The target is a flavin reductase (DIM6/NTAB) family NADH-FMN oxidoreductase, RutF, from Pseudomonadota.

Target sequence: MPHFDSLELRRTLGQFATGVAIVTVRTADGGWAGMTINSFAALSLEPPLITWAVGLHSPNCALYETATHFAINVLASDQVELSRRFASAVPDKFAGLDCEPGLGGAPLLRGCIACFQCSTEHCLPGGDHTLIVGRVEAIERGSGAPLLFWGGDYRYVASA

Starting binder: SDDDPNETPEERARRIIRKQIKALKLAVKVAVDDFELHHAILNVIETLEYYGIKKLAEEAERILDEKAGKDLDEAAEEVLEALEKALAS

This is the structural model for those sequences.
């Protein structure tokens, strides 16, 4: 047994600042799904690989595990409302959004500072999460400051 | 979410609140980091807003705004208490 409990681990992990992204997919029924994440990480340049993780207790976890393609939409500092929208399980998350379908039909969100269009390379067990490895097939770099998360809350880059 | 065409608005609200209590209790137990816990609370707020339970959503938002950068575990506990109080009345 570790010499720390889960609360200590969670609080300590919260000290690692991250960006915020939304993973988007086309569902098997031809619709769209998406969820807000902070687990995006670079993995490899050759081949071009990234990772993210979905919790086994997340709603629709199987949907992300079985998707053949997904997009990682890295959020700008002015997109906190989009982050909030995709944190939830409510219907209609895409209503009123101006989305373009990407590879595999995965919707691309506008205004992001980066987009990675991926095919799913692997899904690997990661304890209470599934680790998803994506092969990067297309990229786009936007502009603006990133939306950040640190210490239990959203943070923003100070102006230069 | 499953709609029941025979539910009154009050019955529907109570069902939604019960689902949020269950979901947030699970998240308090299993969230791997502060991001997941924060976003579990946001899911409560956004769901309550979506189904028109606005005063409770506003209370949950106030709690999160005050506590997220200070004590997120306490925020989750207070939101749970607010949900349970609303269900009991």
């Amino acid at each position: 047994m570790p010499h720390f409990d889960s609360l200590e681990l969670r609080r300590t992990l919260g000290q690692f600042a991250t960006g915020v992204a939304i993973v988007t997919v086309r569902t098997a029924d031809g619709g769209w799904a998406g969820m807000t994440i902070n687990s995006f990480a670079a993995l490899s340049l050759e081949p071009p690989l990234i990772t993210w993780a979905v919790g086994l207790h997340s709603p629709n976890c199987a949907l992300y595990e079985t998707a053949t393609h997904f997009a990682i939409n890295v959020l700008a500092s002015d997109q906190v409302e989009l982050s909030r929208r995709f944190a939830s399980a409510v219907p209609d998350k895409f209503a009123g959004l101006d989305c373009e379908p990407g590879l595999g039909g995965a919707p691309l969100l506008r205004g992001c500072i980066a987009c990675f269009q991926c095919s799913t390379e692997h899904c690997l067990p990661g304890g209470d999460h599934t680790l998803i490895v994506g092969r990067v097939e297309a990229i786009e770099r936007g502009s603006g400051a990133p939306l950040l998360f640190w210490g239990g809350d959203y943070r923003y880059v100070a102006s230069a | 979410s499953d709609d029941d065409p025979n539910e009154t608005p009050e019955e529907r609200a109570r069902r939604i609140i019960r689902k949020q209590i269950k979901a947030l209790k699970l998240a308090v137990k299993v969230a791997v980091d502060d991001f997941e816990l924060h976003h579990a609370i946001l899911n409560v707020i956004e769901t309550l807003e979506y189904y028109g339970i606005k005063k409770l959503a506003e209370e949950a938002e106030r709690i999160l705004d005050e506590k997220a950068g200070k004590d997120l575990d306490e925020a989750a506990e207070e939101v749970l208490e607010a949900l349970e109080k609303a269900l009991a009345s």

Nothing here was measured in a lab: every structure and every outcome is a computer prediction.

The first round combined L42I, E46D and D71I. The binder's Leu42 lay against target Arg84, Ala87 and Tyr154, while its Glu46 and Asp71 formed salt bridges with target Arg84 and Arg11, respectively. The predicted effect was strongly negative. Asp46 kept its bridge, but Ile42 reached only Arg84, and Ile71 hardly met Arg11. Losing a charge pair and some hydrophobic contact together may explain the drop.

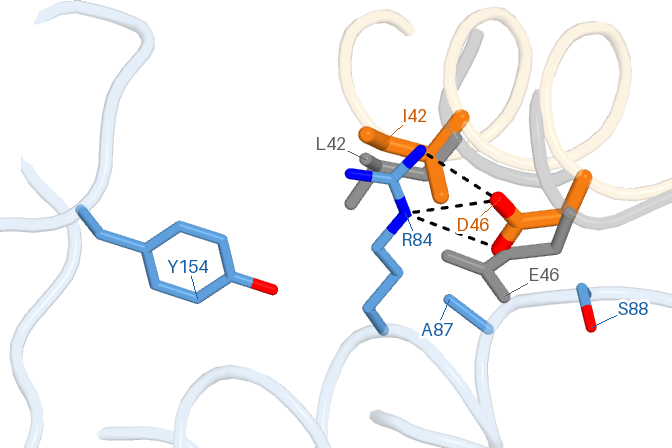
E46D and L42I beside target Arg84, Ala87, Ser88 and Tyr154, with old side chains in gray, new ones in orange and target residues in blue. In every panel, a dashed line is a polar contact in that particular model; some don't hold up in repeat predictions, and the text doesn't count them.

Next came H39Y and N43T, again on the starting design. His39 sat among target Thr36, Ala87, Phe149 and Tyr154, hydrogen bonding to the last, and Asn43 touched target Ser88 and bonded to the Ala89 backbone. The pair was predicted to be harmful. Both new residues found other backbone partners on the target, Phe86 for Tyr39 and Ala87 for Thr43. However, Tyr39 lost Phe149 and Tyr154, and the binder's neighboring His38 lost its hydrogen bond, so the larger ring may have fitted poorly.

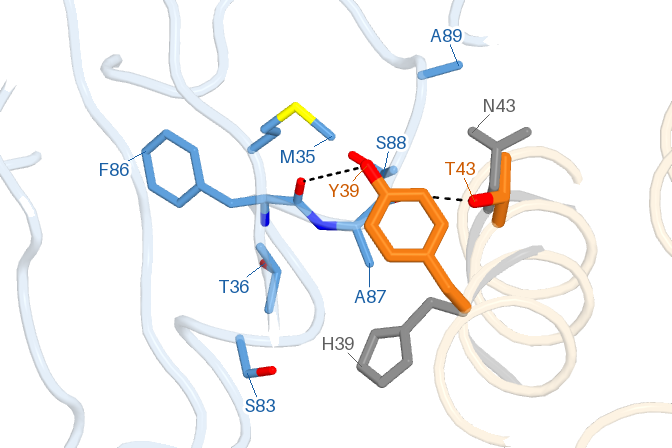
H39Y and N43T near target Thr36, Phe86, Ala87, Ser88 and Ala89.

The third round tried F35I, I45V and A68L. Phe35 was nestled among target Val20, Thr36, Ile37, Asn38 and Phe149, Ile45 grazed target Arg84, and Ala68 rested on target Asp153. This variant was expected to be a much weaker binder. It could not be placed reliably on the target, leaving no new contacts to read. Removing such a well-surrounded ring is my main suspect, though the other swaps may have contributed.

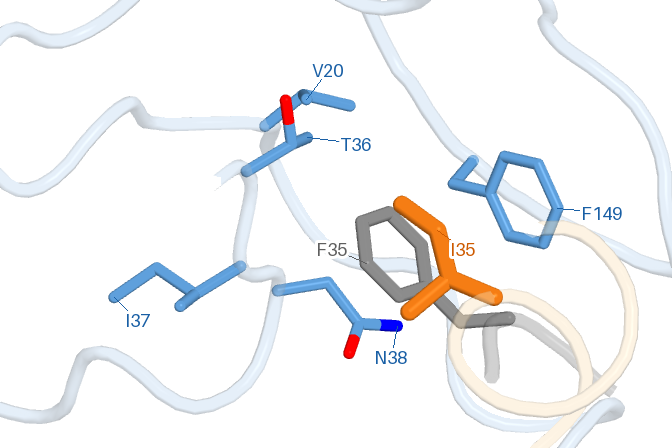
F35I with target Val20, Thr36, Ile37, Asn38 and Phe149.

A31R, E46R and E61D followed. Ala31 hydrogen bonded through its backbone to target Arg10, and both glutamates paired with target Arg84. The set was predicted to be damaging. Arg46 found target Glu81 but brought a positive charge close to Arg84, and the shorter Asp61 made no lasting contact. Arg31 bonded to target Ser6, while the binder's Val28, Val30 and Val32 lost their contacts. Either repulsion at Arg84 or the disturbance around position 31 could be responsible.

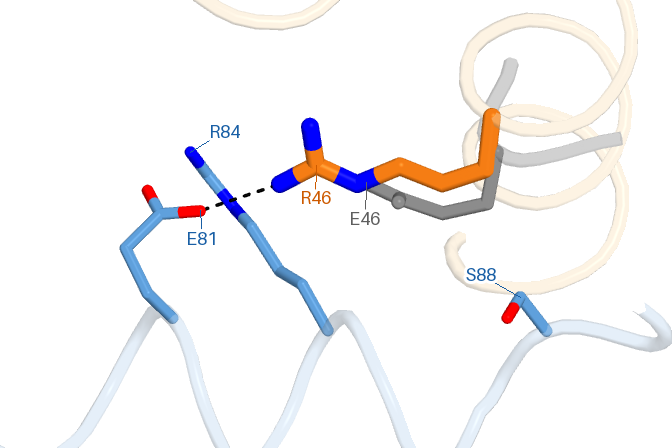
E46R among target Glu81, Arg84 and Ser88.

Round five paired L37W with Y50N. Leu37 only brushed target Arg10, and Tyr50 lay against target Val90 and Pro91. The result was predicted to be very harmful, and the modelled complex was too uncertain to interpret. A small polar asparagine would plausibly cover valine and proline poorly, but the bulky tryptophan might also have been hard to accommodate.

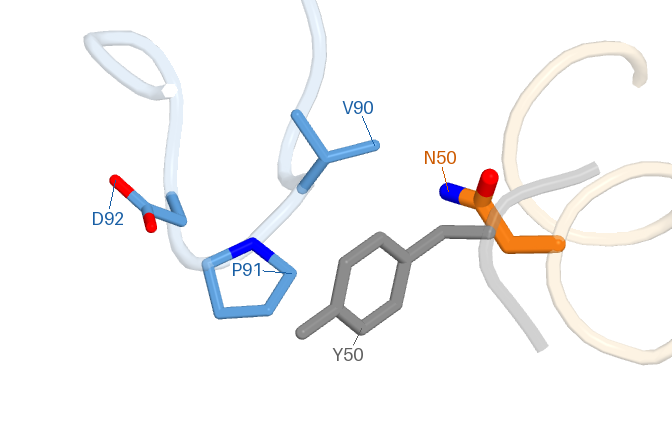
Y50N next to target Val90, Pro91 and Asp92.

Then came A31I, F35M and L72R. Ala31 had its backbone bond to target Arg10, Phe35 occupied its pocket by target Val20 and Phe149, and Leu72 skimmed target Gly152. A much weaker binder was expected from this combination. Ile31 kept the backbone bond, Arg72 gained one to Gly152, and Met35 retained the pocket contacts except Thr36. The binder's Val32 and Glu36 both let go of target His129. Methionine may be a poor substitute for the flat ring, though it was not tested alone.

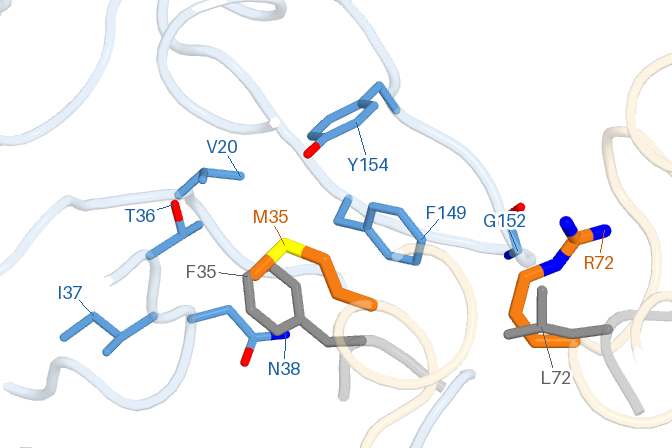
F35M and L72R with target Val20, Thr36, Ile37, Asn38, Phe149 and Gly152.

Round seven introduced V32D, H38R and G69D. Val32 touched target His129, His38 lay on target Phe149 and Asp153 and bonded to the Gly152 backbone, and Gly69 sat just off the same target loop. The predicted effect was heavily negative. Arg38 formed a salt bridge with target Asp153, and Asp69 formed one with target Arg155. Yet Asp32 ended up near target Asp128, and Asp69 was also close to Asp153. These repulsions may have outweighed the new bridges.

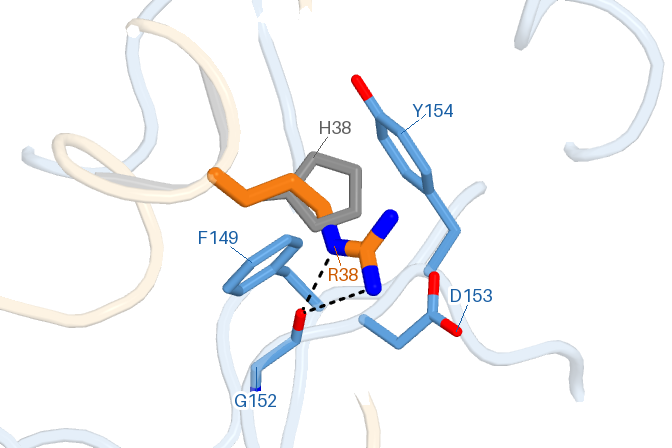
H38R beside target Phe149, Gly152, Asp153 and Tyr154.

Still on the starting design, the next round made H38F and D73E. His38 had its contacts with target Phe149, Gly152 and Asp153, and Asp73 bridged target Arg10 and Arg11. These swaps were predicted to be helpful, and the variant became the best design so far. Phe38 gave up the hydrogen bond but added target Tyr154, while Glu73 kept both bridges and reached target Leu7. The binder's Gly69 and Leu72 also settled onto Gly152. A hydrophobic ring probably suits the two target aromatics, although the longer acid may share the credit.

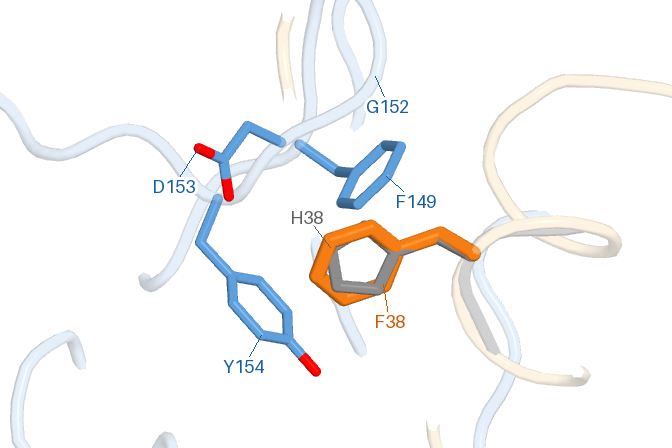
H38F against target Phe149, Gly152, Asp153 and Tyr154.

On that new background came D34E and E61Q. Asp34 touched target Gly14 and Gly152, and Glu61 paired with target Arg84. The swaps were predicted to be harmless but brought no gain, so neither was kept. Glu34 extended to target Arg10 and Arg11 and bonded to the Gly152 backbone. Gln61 still hydrogen bonded to Arg84, suggesting that a full charge was unnecessary there.

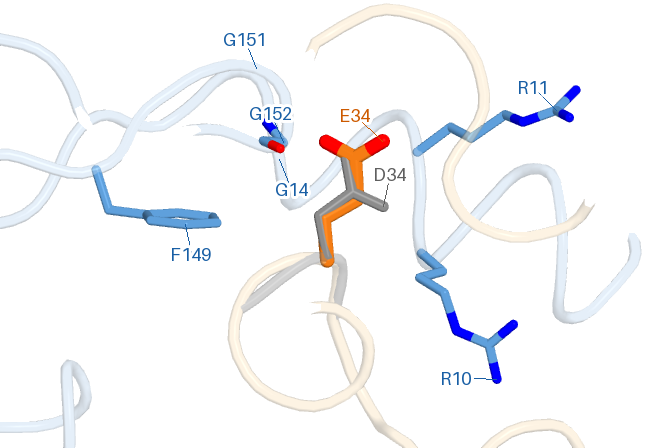
D34E near target Arg10, Arg11, Gly14 and Gly152.

Round ten combined V30Y, D34E and H39M. Val30 rested on target His57, Asp34 on the two target glycines, and His39 on target Ala87, Phe149 and Tyr154, with a hydrogen bond to the tyrosine. The outcome was predicted to be advantageous, and all three swaps joined the best design so far. Tyr30 stayed on His57, Glu34 repeated its wider reach, and Met39 lay against target Thr36 and Ala87. Since D34E had brought no gain alongside E61Q, a broader ring on His57 or a flexible nonpolar chain at 39 may have mattered more.

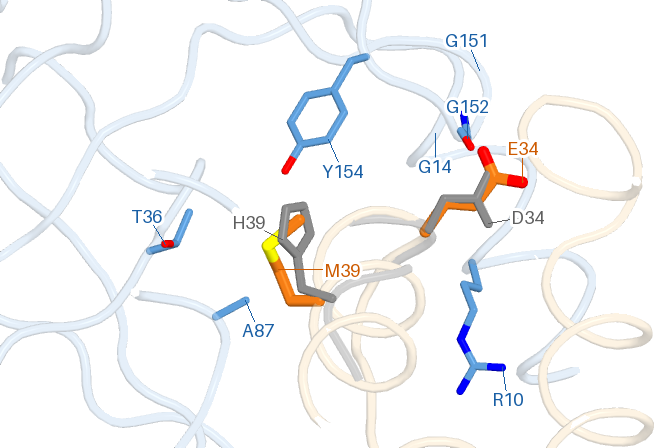
D34E and H39M with target Arg10, Gly14, Thr36, Ala87, Gly152 and Tyr154.

D33N and E61Q were tried on this updated design. Asp33 touched target Leu13 and hydrogen bonded to target Asn38, while Glu61 had its bridge to target Arg84. The predicted effect was neutral, and the swaps were left behind. Asn33 kept only Leu13, and Gln61 again bonded to Arg84. Neither charge appeared essential.

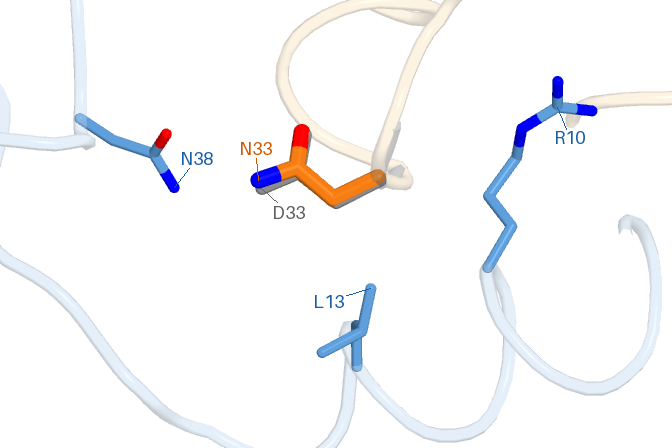
D33N by target Arg10, Leu13 and Asn38.

Another round took D33N with E46V and A60S. Asp33 contacted target Leu13 and Asn38, Glu46 touched target Ser88 and bridged Arg84, and Ala60 had no regular partner. All three together were predicted to be tolerated, without displacing the best design so far. Asn33 kept both contacts this time, and Ser60 stayed clear of the target. Val46 touched only Ser88, but the binder's Glu49 took up a bridge with Arg84, perhaps compensating.

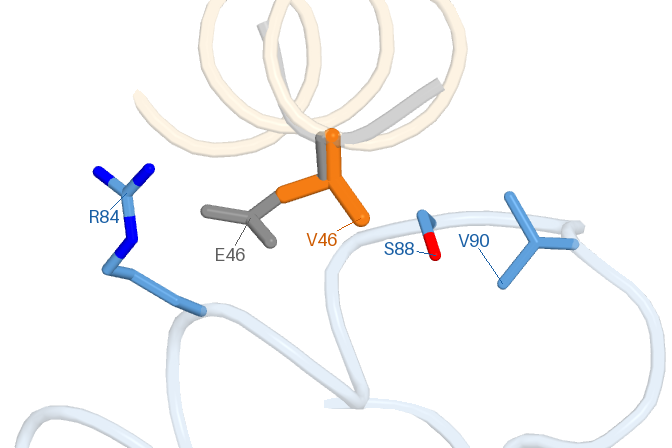
E46V alongside target Arg84, Ser88 and Val90.

E46V appeared again, now with I16V. Ile16 was away from the interface, and Glu46 was paired with target Arg84. This variant was expected to be neither a stronger nor a weaker binder and was set aside. Val16 remained out of contact, while Val46 lay against target Arg84 and Ser88. No replacement bridge appeared, so the one from position 46 seemed dispensable in this design.

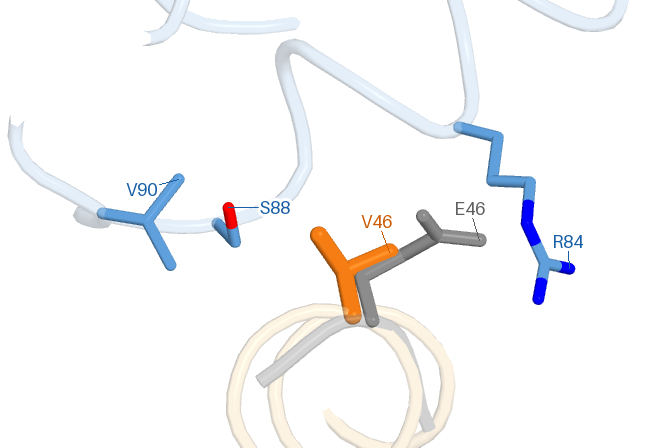
E46V with target Arg84, Ser88 and Val90.

R14K and L42V came next. The binder's Arg14 had no consistent target contact, and Leu42 touched target Arg84, Ala87 and Tyr154. The pair was predicted to be harmless, though it was not carried forward. Lys14 made no steady contact either. Val42 lost Tyr154, but the binder's Met39 picked it up, which may have covered for the smaller side chain. That also cautions against blaming L42I alone for the first round.

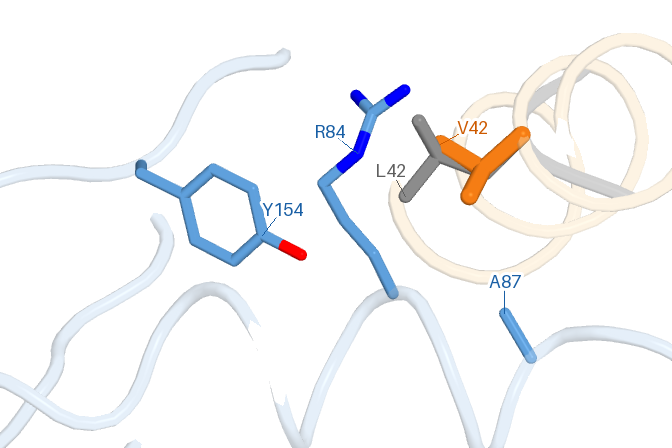
L42V near target Arg84, Ala87 and Tyr154.

Round fifteen made L26Q and F38Y. Leu26 by now only grazed target His57, and Phe38 lay on target Phe149, Gly152, Asp153 and Tyr154. The predicted effect was negligible, leaving the best design so far in place. Gln26 remained peripheral. Tyr38 kept all of the ring's contacts and added a hydrogen bond to Asp153, so the hydroxyl apparently fitted without adding much.

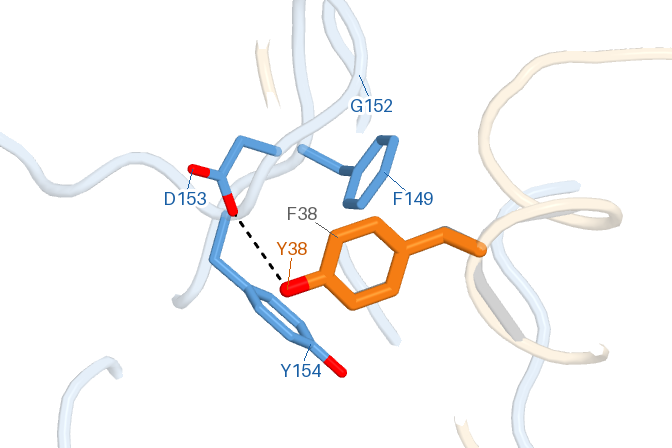
F38Y with target Phe149, Gly152, Asp153 and Tyr154.

The best design overall came from round ten and carried V30Y, D34E, H38F, H39M and D73E. It had a confidently modelled interface and was expected to be a much stronger binder than the start.

Final binder: SDDDPNETPEERARRIIRKQIKALKLAVKYAVDEFELFMAILNVIETLEYYGIKKLAEEAERILDEKAGKDLEEAAEEVLEALEKALAS

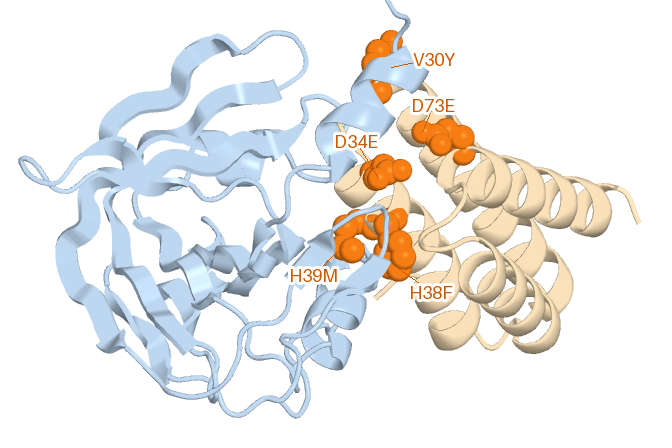
The whole final complex, with the target in pale blue, the binder in pale orange and the side chains that differ from the start as orange spheres.

Against this target, the predictions favored a largely hydrophobic face on the binder's second helix. That meant Phe35 in the pocket by target Val20, Ile37 and Phe149, Phe or Tyr at 38 against target Phe149 and Tyr154, and Met39 by target Thr36 and Ala87. Leu or Val suited position 42, and Tyr50 covered target Val90 and Pro91. Around this face, the preferred design placed Tyr30 on target His57 and the acidic Glu34, Asp71 and Glu73 toward target Arg10 and Arg11. The binder's acids at 33, 46 and 61 were more negotiable, each accepting a neutral replacement.

The predictions disfavored variants that replaced Phe35, Tyr50 or Asp71, put tyrosine at 39, brought a positive charge next to target Arg84, or set acids beside target Asp128 and Asp153. Each of those swaps came with others, so these warnings are inferences about the individual positions.